A lone helical arginine stands out among the strands and loops that make up one face of Spherulin-3A, from Physarum polycephalum. That protein is the target here, and the binder is an antibody Fv.

The target sequence is: MSVCKGVSGNPAKGEVFLYKHVNFQGDSWKVTGNVYDFRSVSGLNDVVSSVKVGPNTKAFIFKDDRFNGNFIRLEESSQVTDLTTRNLNDAISSIIVATFESA

The starting Fv is: VH: EVQLVESGGGLVKPGGSLRLSCAASGFDFRFYFLHWVRQTPEKRLEWVATIQAFLSLTYFPDSVKGRFTISRDNAKNSLYLQMNSLRAEDTAVYYCARLAWGRRSEDDDDGDVWGQGTTVTVSS VL: DIVMTQTPLSLSVTPGQPASISCKSSQRLLESFGDDLLNWYLQKPGQSPQLLIYYASNRASGVPDRFSGSGSGTDFTLKISRVEAEDVGVYYCMQNLDYPFTFGGGTKVEIK

Structure prediction before any mutation:
Amino acid sequence: MSVCKGVSGNPAKGEVFLYKHVNFQGDSWKVTGNVYDFRSVSGLNDVVSSVKVGPNTKAFIFKDDRFNGNFIRLEESSQVTDLTTRNLNDAISSIIVATFESA
Amino acid sequence: EVQLVESGGGLVKPGGSLRLSCAASGFDFRFYFLHWVRQTPEKRLEWVATIQAFLSLTYFPDSVKGRFTISRDNAKNSLYLQMNSLRAEDTAVYYCARLAWGRRSEDDDDGDVWGQGTTVTVSS
Amino acid sequence: DIVMTQTPLSLSVTPGQPASISCKSSQRLLESFGDDLLNWYLQKPGQSPQLLIYYASNRASGVPDRFSGSGSGTDFTLKISRVEAEDVGVYYCMQNLDYPFTFGGGTKVEIK
């Protein structure tokens, strides 16, 4: 429901694109809500290497399921070309996707 | 300027209750995990509570679980600690903190922010 | 709970001399990506704690380069290459690997 396989272009508000390979390559997923455990989504756990975040959207990407462990906050419209520079490739297990209105 | 300011400390008898407040300014309060950390008279530091950004998920050590509640009001940029069934060992200076314990984006230089602390004394 | 043990309890140092503080954890702090989730704080007299070192060896913004962190697994060290008067206070290690997050007992650093 909150995760669909396959993306094109850039994410809209409330969307986060996850990619299997660095530089937005390979299999991809669109995330539109919180995911408590990446293992509940076929093919997603331990594979993500790059990320795009939509406008007016923040992502909190966690090492452990249920929003536990180390995390990174990704700002609106940001792109992370290589999660290995953050030691987060292959270990992302949950995500919070939050939207906000410009003040 | 980024600030956190605690209030609500005082003297309370064992078994009593007290509510601490933390007023935040200078940053978008909605997007940060917030914490309470206390320092005992012996100068030990103890983590007391965490509340997640956007969500109401909360975390506590066993020593306060079931007695303390953490909450936030994002509209008022305020963090709260409700302390019930207080014990002598809860006597401490209580700090409100925005901690850089999680990883940050490369463009995010937020660092730690701590308040000045508010003193809670639990004594007969 | 992960127990954090600091030594020494106190340290009296001549200005300009080095200082070294040990922190040992009851469990490995190395998470699966190679980061040791061990942090160092300084609390100067009359002040709130301030972050010095995160993830064992990374200096926080604004921290002088005379402070360095090292170690891995269960054994960690904070070094001050030349102690200055402003470095007086209590130093704490802290782990954020698992809940409950826990601090070491502190090391008081004084100038003699």
């Amino acid at each position: 429901m909150s995760v669909c396989k396959g993306v094109s272009g850039n994410p809209a508000k409330g969307e986060v694109f996850l990619y299997k390979h660095v530089n937005f390559q390979g299999d991809s997923w669109k995330v539109t809500g919180n995911v408590y455990d990446f293992r509940s989504v076929s093919g997603l756990n331990d594979v993500v290497s790059s990320v795009k975040v939509g406008p007016n959207t923040k992502a909190f990407i966690f090492k452990d399921d249920r929003f536990n462990g180390n995390f990174i906050r990704l700002e609106e419209s940001s792109q992370v070309t290589d999660l290995t520079t953050r030691n987060l490739n292959d270990a992302i297990s949950s995500i919070i996707v939050a939207t906000f209105e410009s003040a | 300027e980024v600030q956190l300011v605690e209030s609500g400390g005082g003297l309370v008898k064992p078994g009593g209750s007290l509510r601490l407040s933390c007023a935040a300014s200078g940053f978008d309060f909605r997007f940060y995990f917030l914490h309470w950390v206390r320092q005992t008279p012996e100068k030990r530091l103890e983590w007391v509570a965490t509340i997640q950004a956007f969500l109401s998920l909360t975390y506590f050590p066993d020593s306060v679980k079931g007695r303390f509640t953490i909450s936030r009001d994002n509209a008022k940029n305020s963090l709260y600690l409700q302390m019930n069934s207080l014990r002598a060992e809860d006597t401490a200076v209580y700090y409100c903190a925005r901690l850089a314990w999680g990883r940050r984006s490369e463009d995010d230089d937020d660092g730690d922010v701590w308040g000045q602390g508010t003193t809670v004394t639990v004594s007969s | 709970d992960i127990v954090m043990t600091q030594t020494p309890l106190s340290l009296s140092v001549t200005p300009g001399q080095p200082a070294s503080i040990s922190c040992k954890s009851s469990q490995r702090l190395l998470e699966s990506f190679g980061d040791d989730l061990l942090n160092w704080y300084l609390q100067k007299p009359g002040q709130s704690p301030q972050l010095l070192i995160y993830y064992a060896s990374n200096r926080a913004s604004g921290v002088p380069d005379r402070f360095s962190g090292s170690g891995s697994g269960t054994d960690f060290t904070l070094k001050i290459s030349r102690v200055e008067a402003e470095d007086v206070g209590v130093y704490y290690c802290m782990q954020n690997l698992d809940y409950p997050f826990t601090f070491g007992g502190g090391t008081k650093v004084e100038i003699k």

All structures and outcomes below come from computational prediction, and none has been tested at the bench. Numbering runs sequentially along each chain rather than by an antibody scheme. Binder residues are marked heavy or light, and the rest belong to the target. Each design is built on the best so far, the reference, which is initially the starting Fv, a molecule with no reliable placement on the target.

The first design combines heavy F33L/Y59F with light F33Q, at positions with no assignable contacts. Compared with the reference, it is predicted to bind just as poorly. The Fv still finds no settled position, and the mutations are dropped.

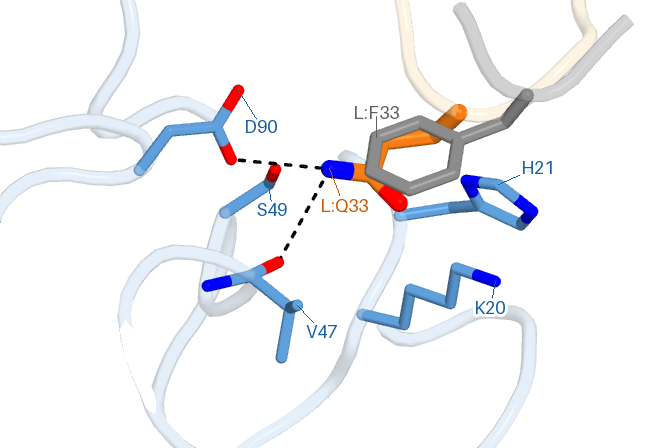
Light F33Q near target Lys20, His21 and Asp90, with the old binder laid onto the new pose, the old side chain gray, the new one orange and target residues blue. Dashes in these pictures mark polar contacts in a single prediction; the text counts only contacts that most of the models share.

Heavy E106D shortens an acidic side chain in CDR-H3 that has no defined partner. The predicted binding call is unchanged relative to the reference. Removing one methylene does not settle the pose, so the starting Fv stays.

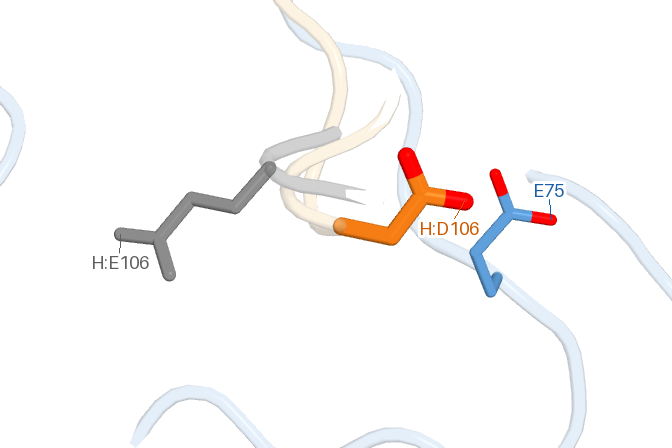
Heavy E106D beside target Glu75, with the old binder laid onto the new pose.

Next come heavy F54D/L55F in CDR-H2 and light D35Y in CDR-L1, again without prior contacts to go on. For this variant, the modelled interface binds no better. The placement stays too uncertain to interpret, and nothing is kept.

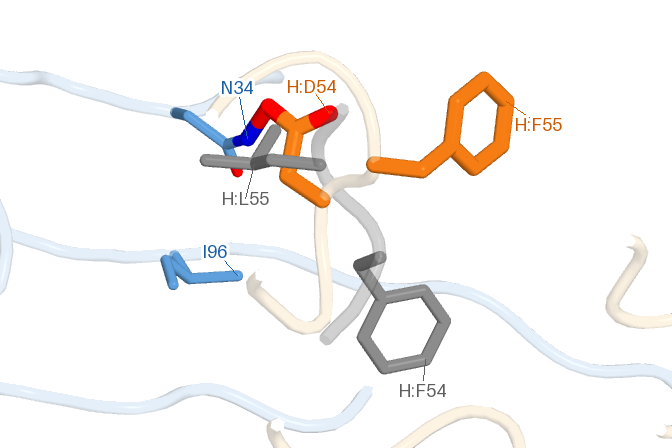
Heavy F54D/L55F with target Asn34 and Ile96, the old binder superposed on the new pose.

Heavy R30Y/E106Y with light L37T replaces two charges and a leucine, none with a known partner. Predicted affinity remains as poor as that of the reference. The added aromatic surface yields no dependable pose, and these mutations are also set aside.

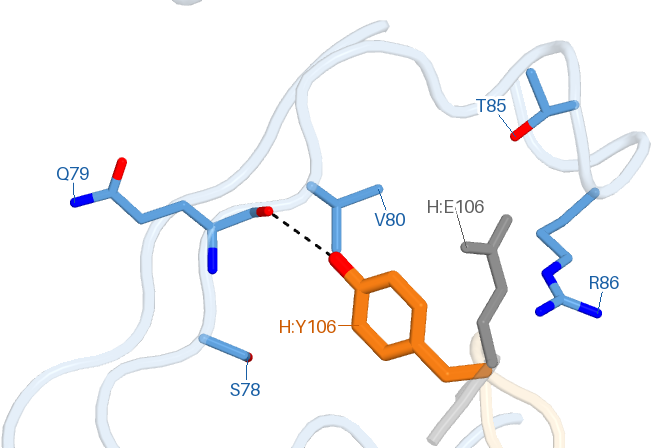
Heavy E106Y with target Ser78, Gln79, Val80, Thr85 and Arg86.

Heavy A53P/L55V/E106D alters CDR-H2 and CDR-H3 of the still unplaced Fv. The computed binding call improves, and this becomes the reference. There is now a defined pose, with heavy Pro53 resting against Phe60, heavy Val55 grazing Asn34 and Ile96, and heavy Asp106 just reaching Arg86. Proline may stiffen the loop while offering its ring to an aromatic neighbour. E106D did not help alone, which suggests a role for the CDR-H2 pair, but no single mutation can take the credit.

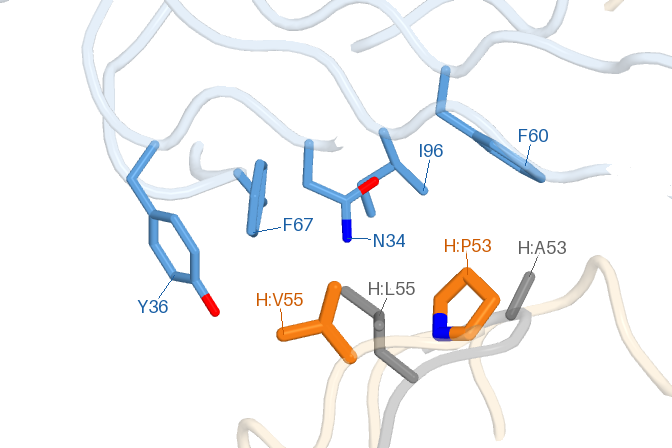
Heavy A53P/L55V among target Asn34, Tyr36, Phe60, Phe67 and Ile96.

Heavy F54L/L57K/S105D follows. In the reference, heavy Phe54 lies on Ala98, heavy Leu57 leans against Tyr36 and Phe67, and heavy Ser105 brushes Ile72 and Arg86. For this variant, the interface is expected to bind about the same, and it is not retained. Heavy Leu54 keeps Ala98, while heavy Lys57 only skims Arg66 and Asn68. Heavy Asp105 pairs backbones with Arg73, contacts Leu74, hydrogen-bonds to Ser78 and forms a salt bridge with Arg86. Gains and losses may be cancelling.

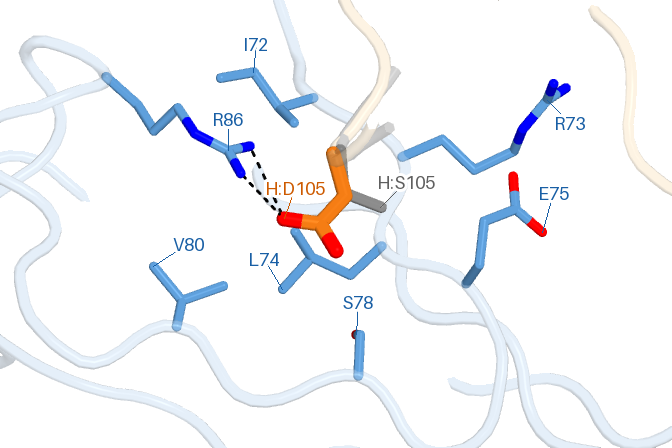
Heavy S105D with target Arg73, Leu74, Ser78 and Arg86.

Heavy F31Q removes a CDR-H1 ring that lies against Lys58 and Phe100. Compared with the reference, it is predicted to roughly preserve affinity. The glutamine loses Phe100 but stays against Lys58 and hydrogen-bonds to it, plausibly an even trade. The phenylalanine remains.

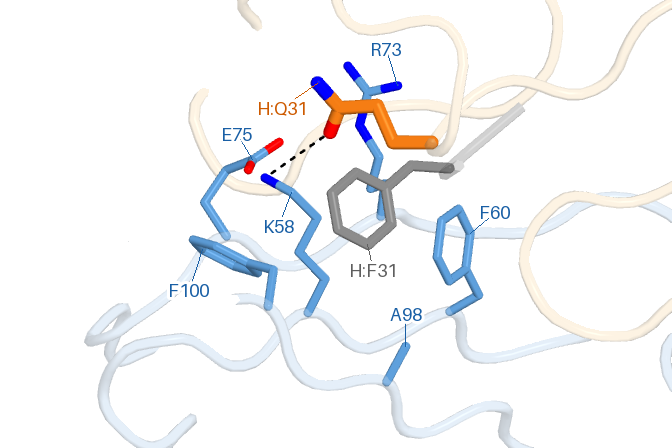
Heavy F31Q with target Lys58, Phe60, Arg73 and Phe100.

Heavy L57K is now made alone, replacing the leucine that meets Tyr36 and Phe67. The predicted call is stronger binding than the reference, and the mutation is carried forward. The lysine hydrogen-bonds to Asn68, as does heavy Tyr59. A long side chain with a donor at its tip seems to suit this polar loop better than a hydrocarbon, a benefit its companions may have masked in the earlier triple.

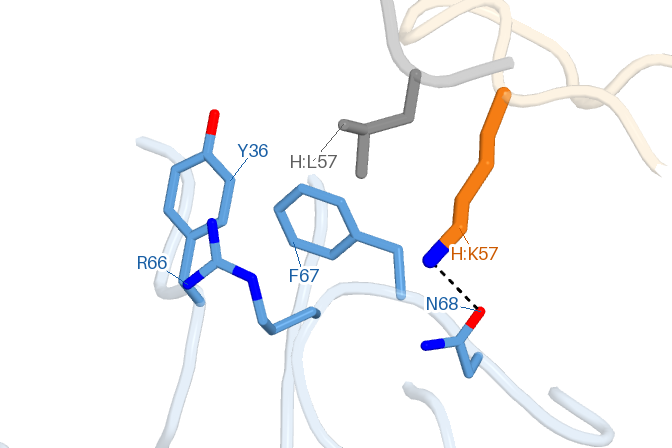
Heavy L57K with target Tyr36, Arg66, Phe67 and Asn68.

Heavy D107E lengthens an aspartate that sits against Arg86 in a salt bridge. For this variant, the modelled interface binds much as before, and the reference stands. The glutamate holds no consistent contact, and heavy Asp110 also loses its bridge to Arg73. These ion pairs apparently contribute little net binding, as is common where water competes.

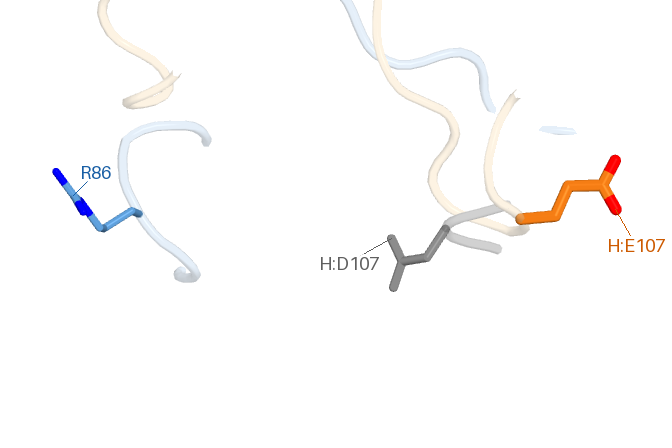
Heavy D107E beside target Arg86.

Heavy G102L adds a side chain to a CDR-H3 glycine whose backbone hydrogen-bonds to Asn70. Compared with the reference, it is predicted to reduce affinity sharply, and it is rejected. The Fv can no longer be placed with confidence. There may be no room for leucine, or the loop may need backbone angles that only glycine adopts easily.

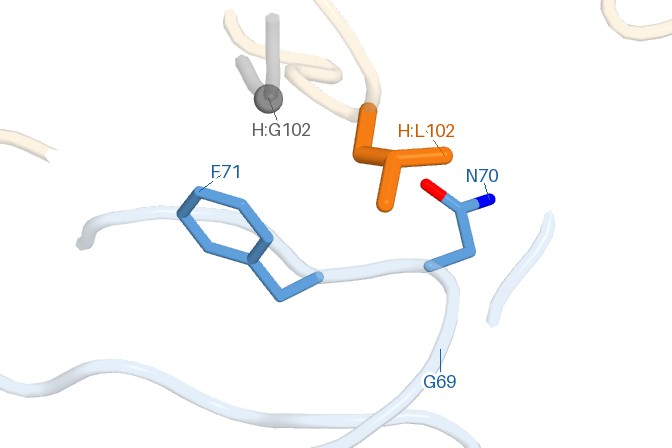
Heavy G102L with target Gly69, Asn70 and Phe71.

Heavy F54I replaces a ring that now spans Phe60, Ile96 and Ala98. The computed binding call is improved, making this the new reference. Isoleucine keeps Ile96 and Ala98 while giving up Phe60, and elsewhere heavy Asp106 settles near Glu75. The contacts alone do not explain the gain, though a compact, beta-branched side chain may fit this hydrophobic strand surface more comfortably.

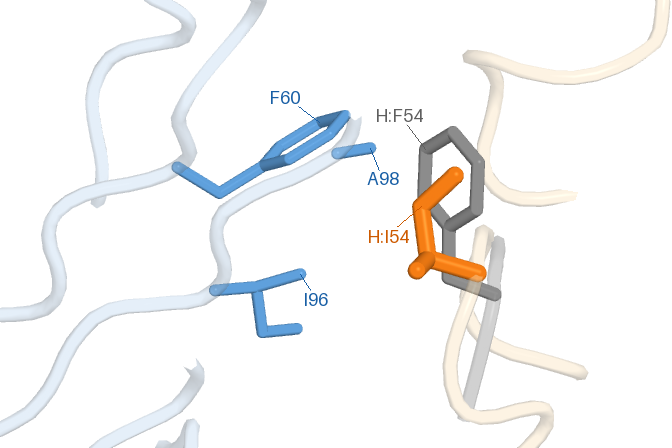
Heavy F54I with target Phe60, Ile96 and Ala98.

Heavy S105D returns on its own. In the current reference the serine is well engaged, touching Leu74, hydrogen-bonding to Ser78 and the Glu75 backbone, and using its own backbone to bond with Arg73 and Arg86. For this variant, the interface is predicted to bind worse, so serine stays. Aspartate preserves those bonds but puts negative charge beside Glu75, and heavy Asp107 loses its bridge to Arg86. Repulsion is the likely cost, without the compensating salt bridge that heavy Asp105 made in the triple.

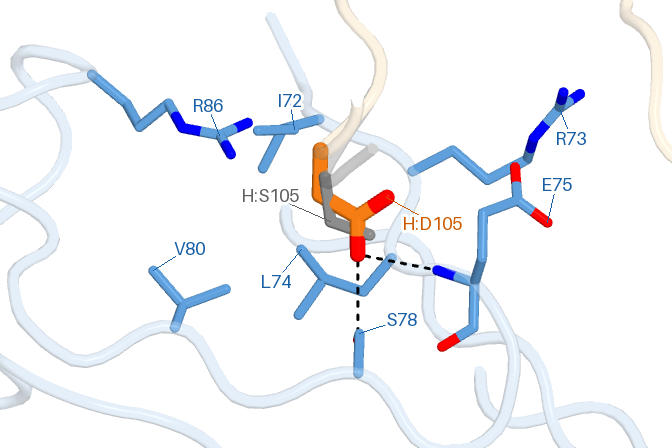
Heavy S105D with target Arg73, Leu74, Glu75, Ser78 and Arg86.

Heavy I54L moves the branch point of the side chain resting on Ile96 and Ala98. Compared with the reference, it is predicted to lose a great deal of affinity, and it is discarded. No trustworthy pose remains. Since the two residues are isomers, shape is a more plausible cause than hydrophobicity.

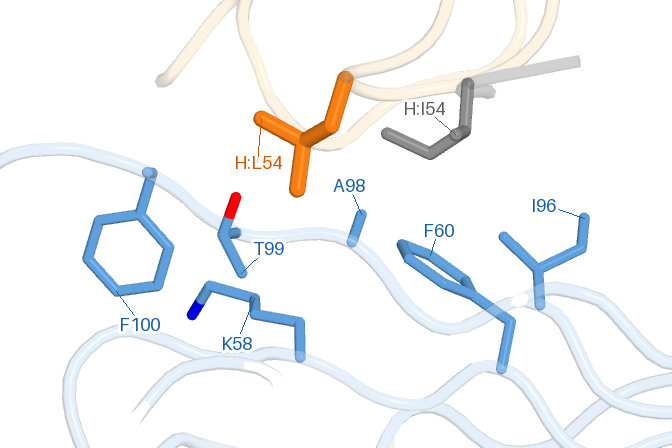
Heavy I54L with target Lys58, Phe60, Ile96, Ala98 and Phe100.

Light S32G removes a CDR-L1 serine that contacts Lys63 and hydrogen-bonds to it. The predicted binding call improves relative to the reference, and the glycine is adopted. It hardly reaches Lys63, but neighbouring light Phe33 gains Phe71 and leaves Asn87. A more flexible backbone may let that ring find an aromatic partner worth more than the lost hydrogen bond.

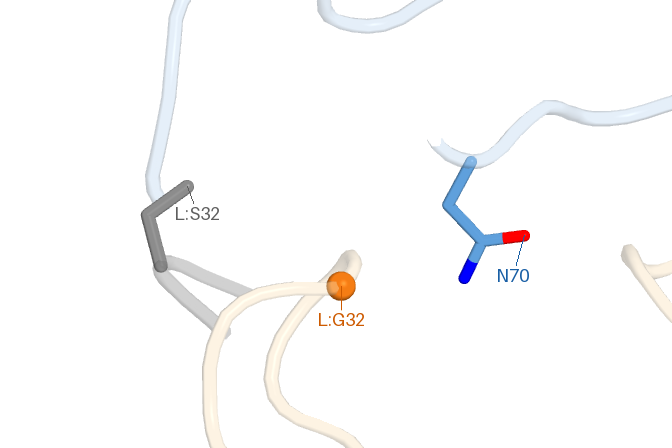
Light S32G near target Asn70, with the old binder laid onto the new pose.

Heavy Q52M replaces a CDR-H2 glutamine that hydrogen-bonds to the Phe67 backbone. For this variant, the computed interface binds about as well, and the reference is unchanged. Methionine lies against Phe62 and Phe67, so nonpolar contact from a side chain of similar reach appears to make up for the bond.

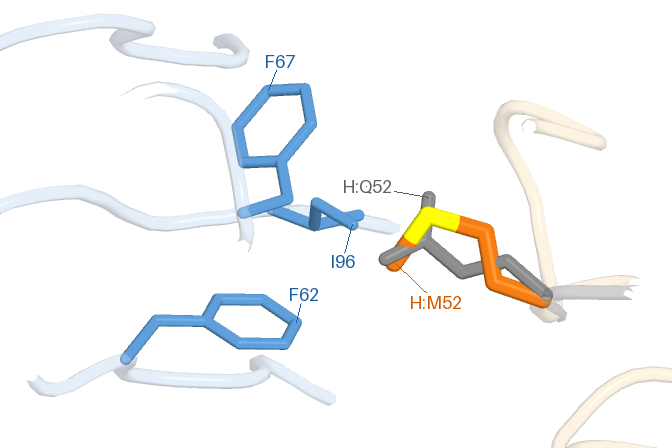
Heavy Q52M with target Phe62, Phe67 and Ile96.

Heavy Q52N keeps the amide that bonds to the Phe67 backbone but shortens its tether. Compared with the reference, it is predicted to reduce affinity, so glutamine stays. Asparagine makes only glancing contact with Phe67 and Ile96, and the bonds from heavy Tyr59 to Asn68 and heavy Ser105 to Ser78 disappear, although others form. Taken with methionine, this suggests that reach matters more than polarity here.

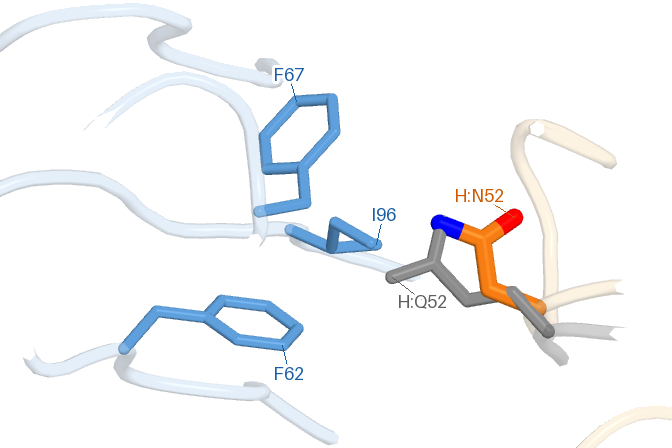
Heavy Q52N with target Phe62, Phe67 and Ile96.

Light Y55L changes a CDR-L2 tyrosine that merely brushes Asn70. The modelled binding call is essentially unchanged, and the mutation is not kept. Leucine finds no stable partner, consistent with a position at the rim of the interface.

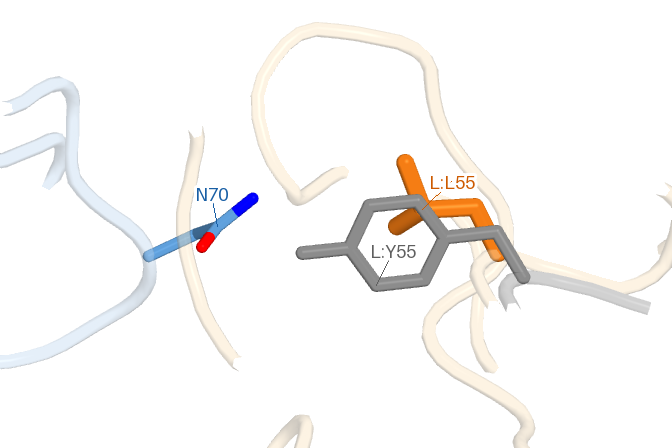
Light Y55L beside target Asn70.

Heavy I54L is made again, now with light Gly32 present and the isoleucine still on Ile96 and Ala98. For this variant, the interface is predicted to bind far worse than the reference. This time a pose survives, in which leucine retains Ala98 but misses Ile96, heavy Val55 leaves Phe67 and heavy Phe31 loses Arg73. A small mismatch in shape seems to unsettle neighbouring contacts. Leucine also missed Ile96 in the earlier triple, where the other mutations may have hidden a cost.

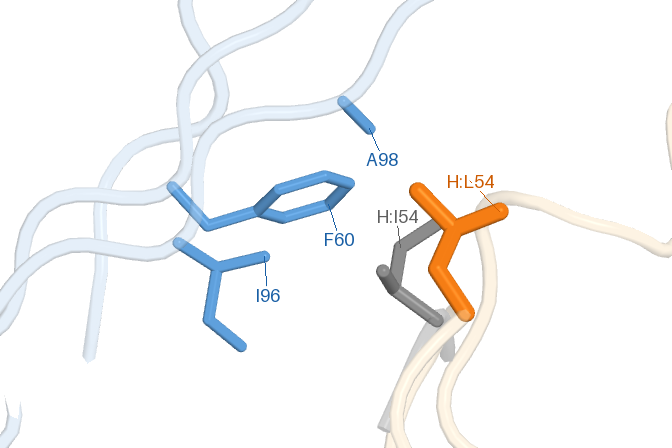
Heavy I54L with target Phe60, Ile96 and Ala98.

The best design overall carries heavy A53P/F54I/L55V/L57K/E106D and light S32G. It has a confidently modelled interface and is predicted to bind far better than the start.

Its sequence is: VH: EVQLVESGGGLVKPGGSLRLSCAASGFDFRFYFLHWVRQTPEKRLEWVATIQPIVSKTYFPDSVKGRFTISRDNAKNSLYLQMNSLRAEDTAVYYCARLAWGRRSDDDDDGDVWGQGTTVTVSS VL: DIVMTQTPLSLSVTPGQPASISCKSSQRLLEGFGDDLLNWYLQKPGQSPQLLIYYASNRASGVPDRFSGSGSGTDFTLKISRVEAEDVGVYYCMQNLDYPFTFGGGTKVEIK

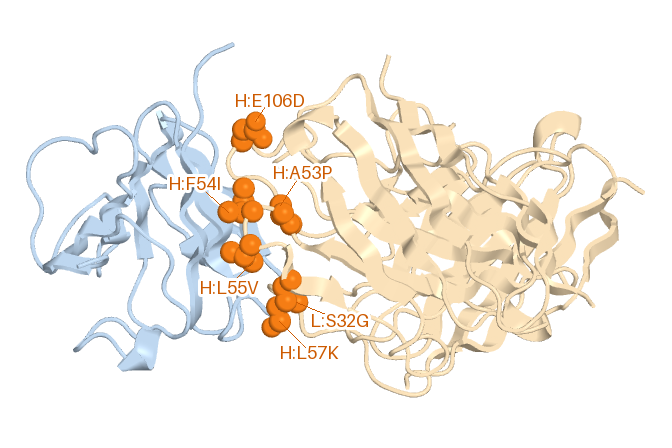
The whole final complex, with the target pale blue, the binder pale orange and the side chains that differ from the start as orange spheres.

The predictions favor a binder that fits CDR-H2 closely to the target's hydrophobic patch, with heavy Pro53 on Phe60, heavy Ile54 on Ile96 and Ala98, and heavy Val55 on Phe67 and Ile96. Of these, only heavy position 54 is tested alone, and isoleucine is preferred to both phenylalanine and leucine. Heavy position 52 appears to need the reach of glutamine or methionine, and heavy position 57 does better with a lysine donating hydrogen bonds to Asn68 and the Arg66 backbone.

In CDR-H3 they favor main-chain recognition of the target strand. Heavy Gly102 bonds to Asn70, heavy Arg103 pairs backbones with Phe71 and Arg73, and a small, neutral heavy Ser105 continues the pairing while reaching Ser78. Heavy Arg104 bridges to Glu75, and Arg86, the helical arginine, bonds to the loop's backbone. Heavy Phe33, heavy Trp101 and light Phe33 gather around Phe71, the light-chain ring apparently helped by glycine at light position 32.

Heavy positions 31 and 107 and light position 55 tolerate the replacements tried. What the predictions argue against is bulk at heavy 102, leucine at heavy 54, a shortened side chain at heavy 52 and a negative charge at heavy 105, next to the target's Glu75.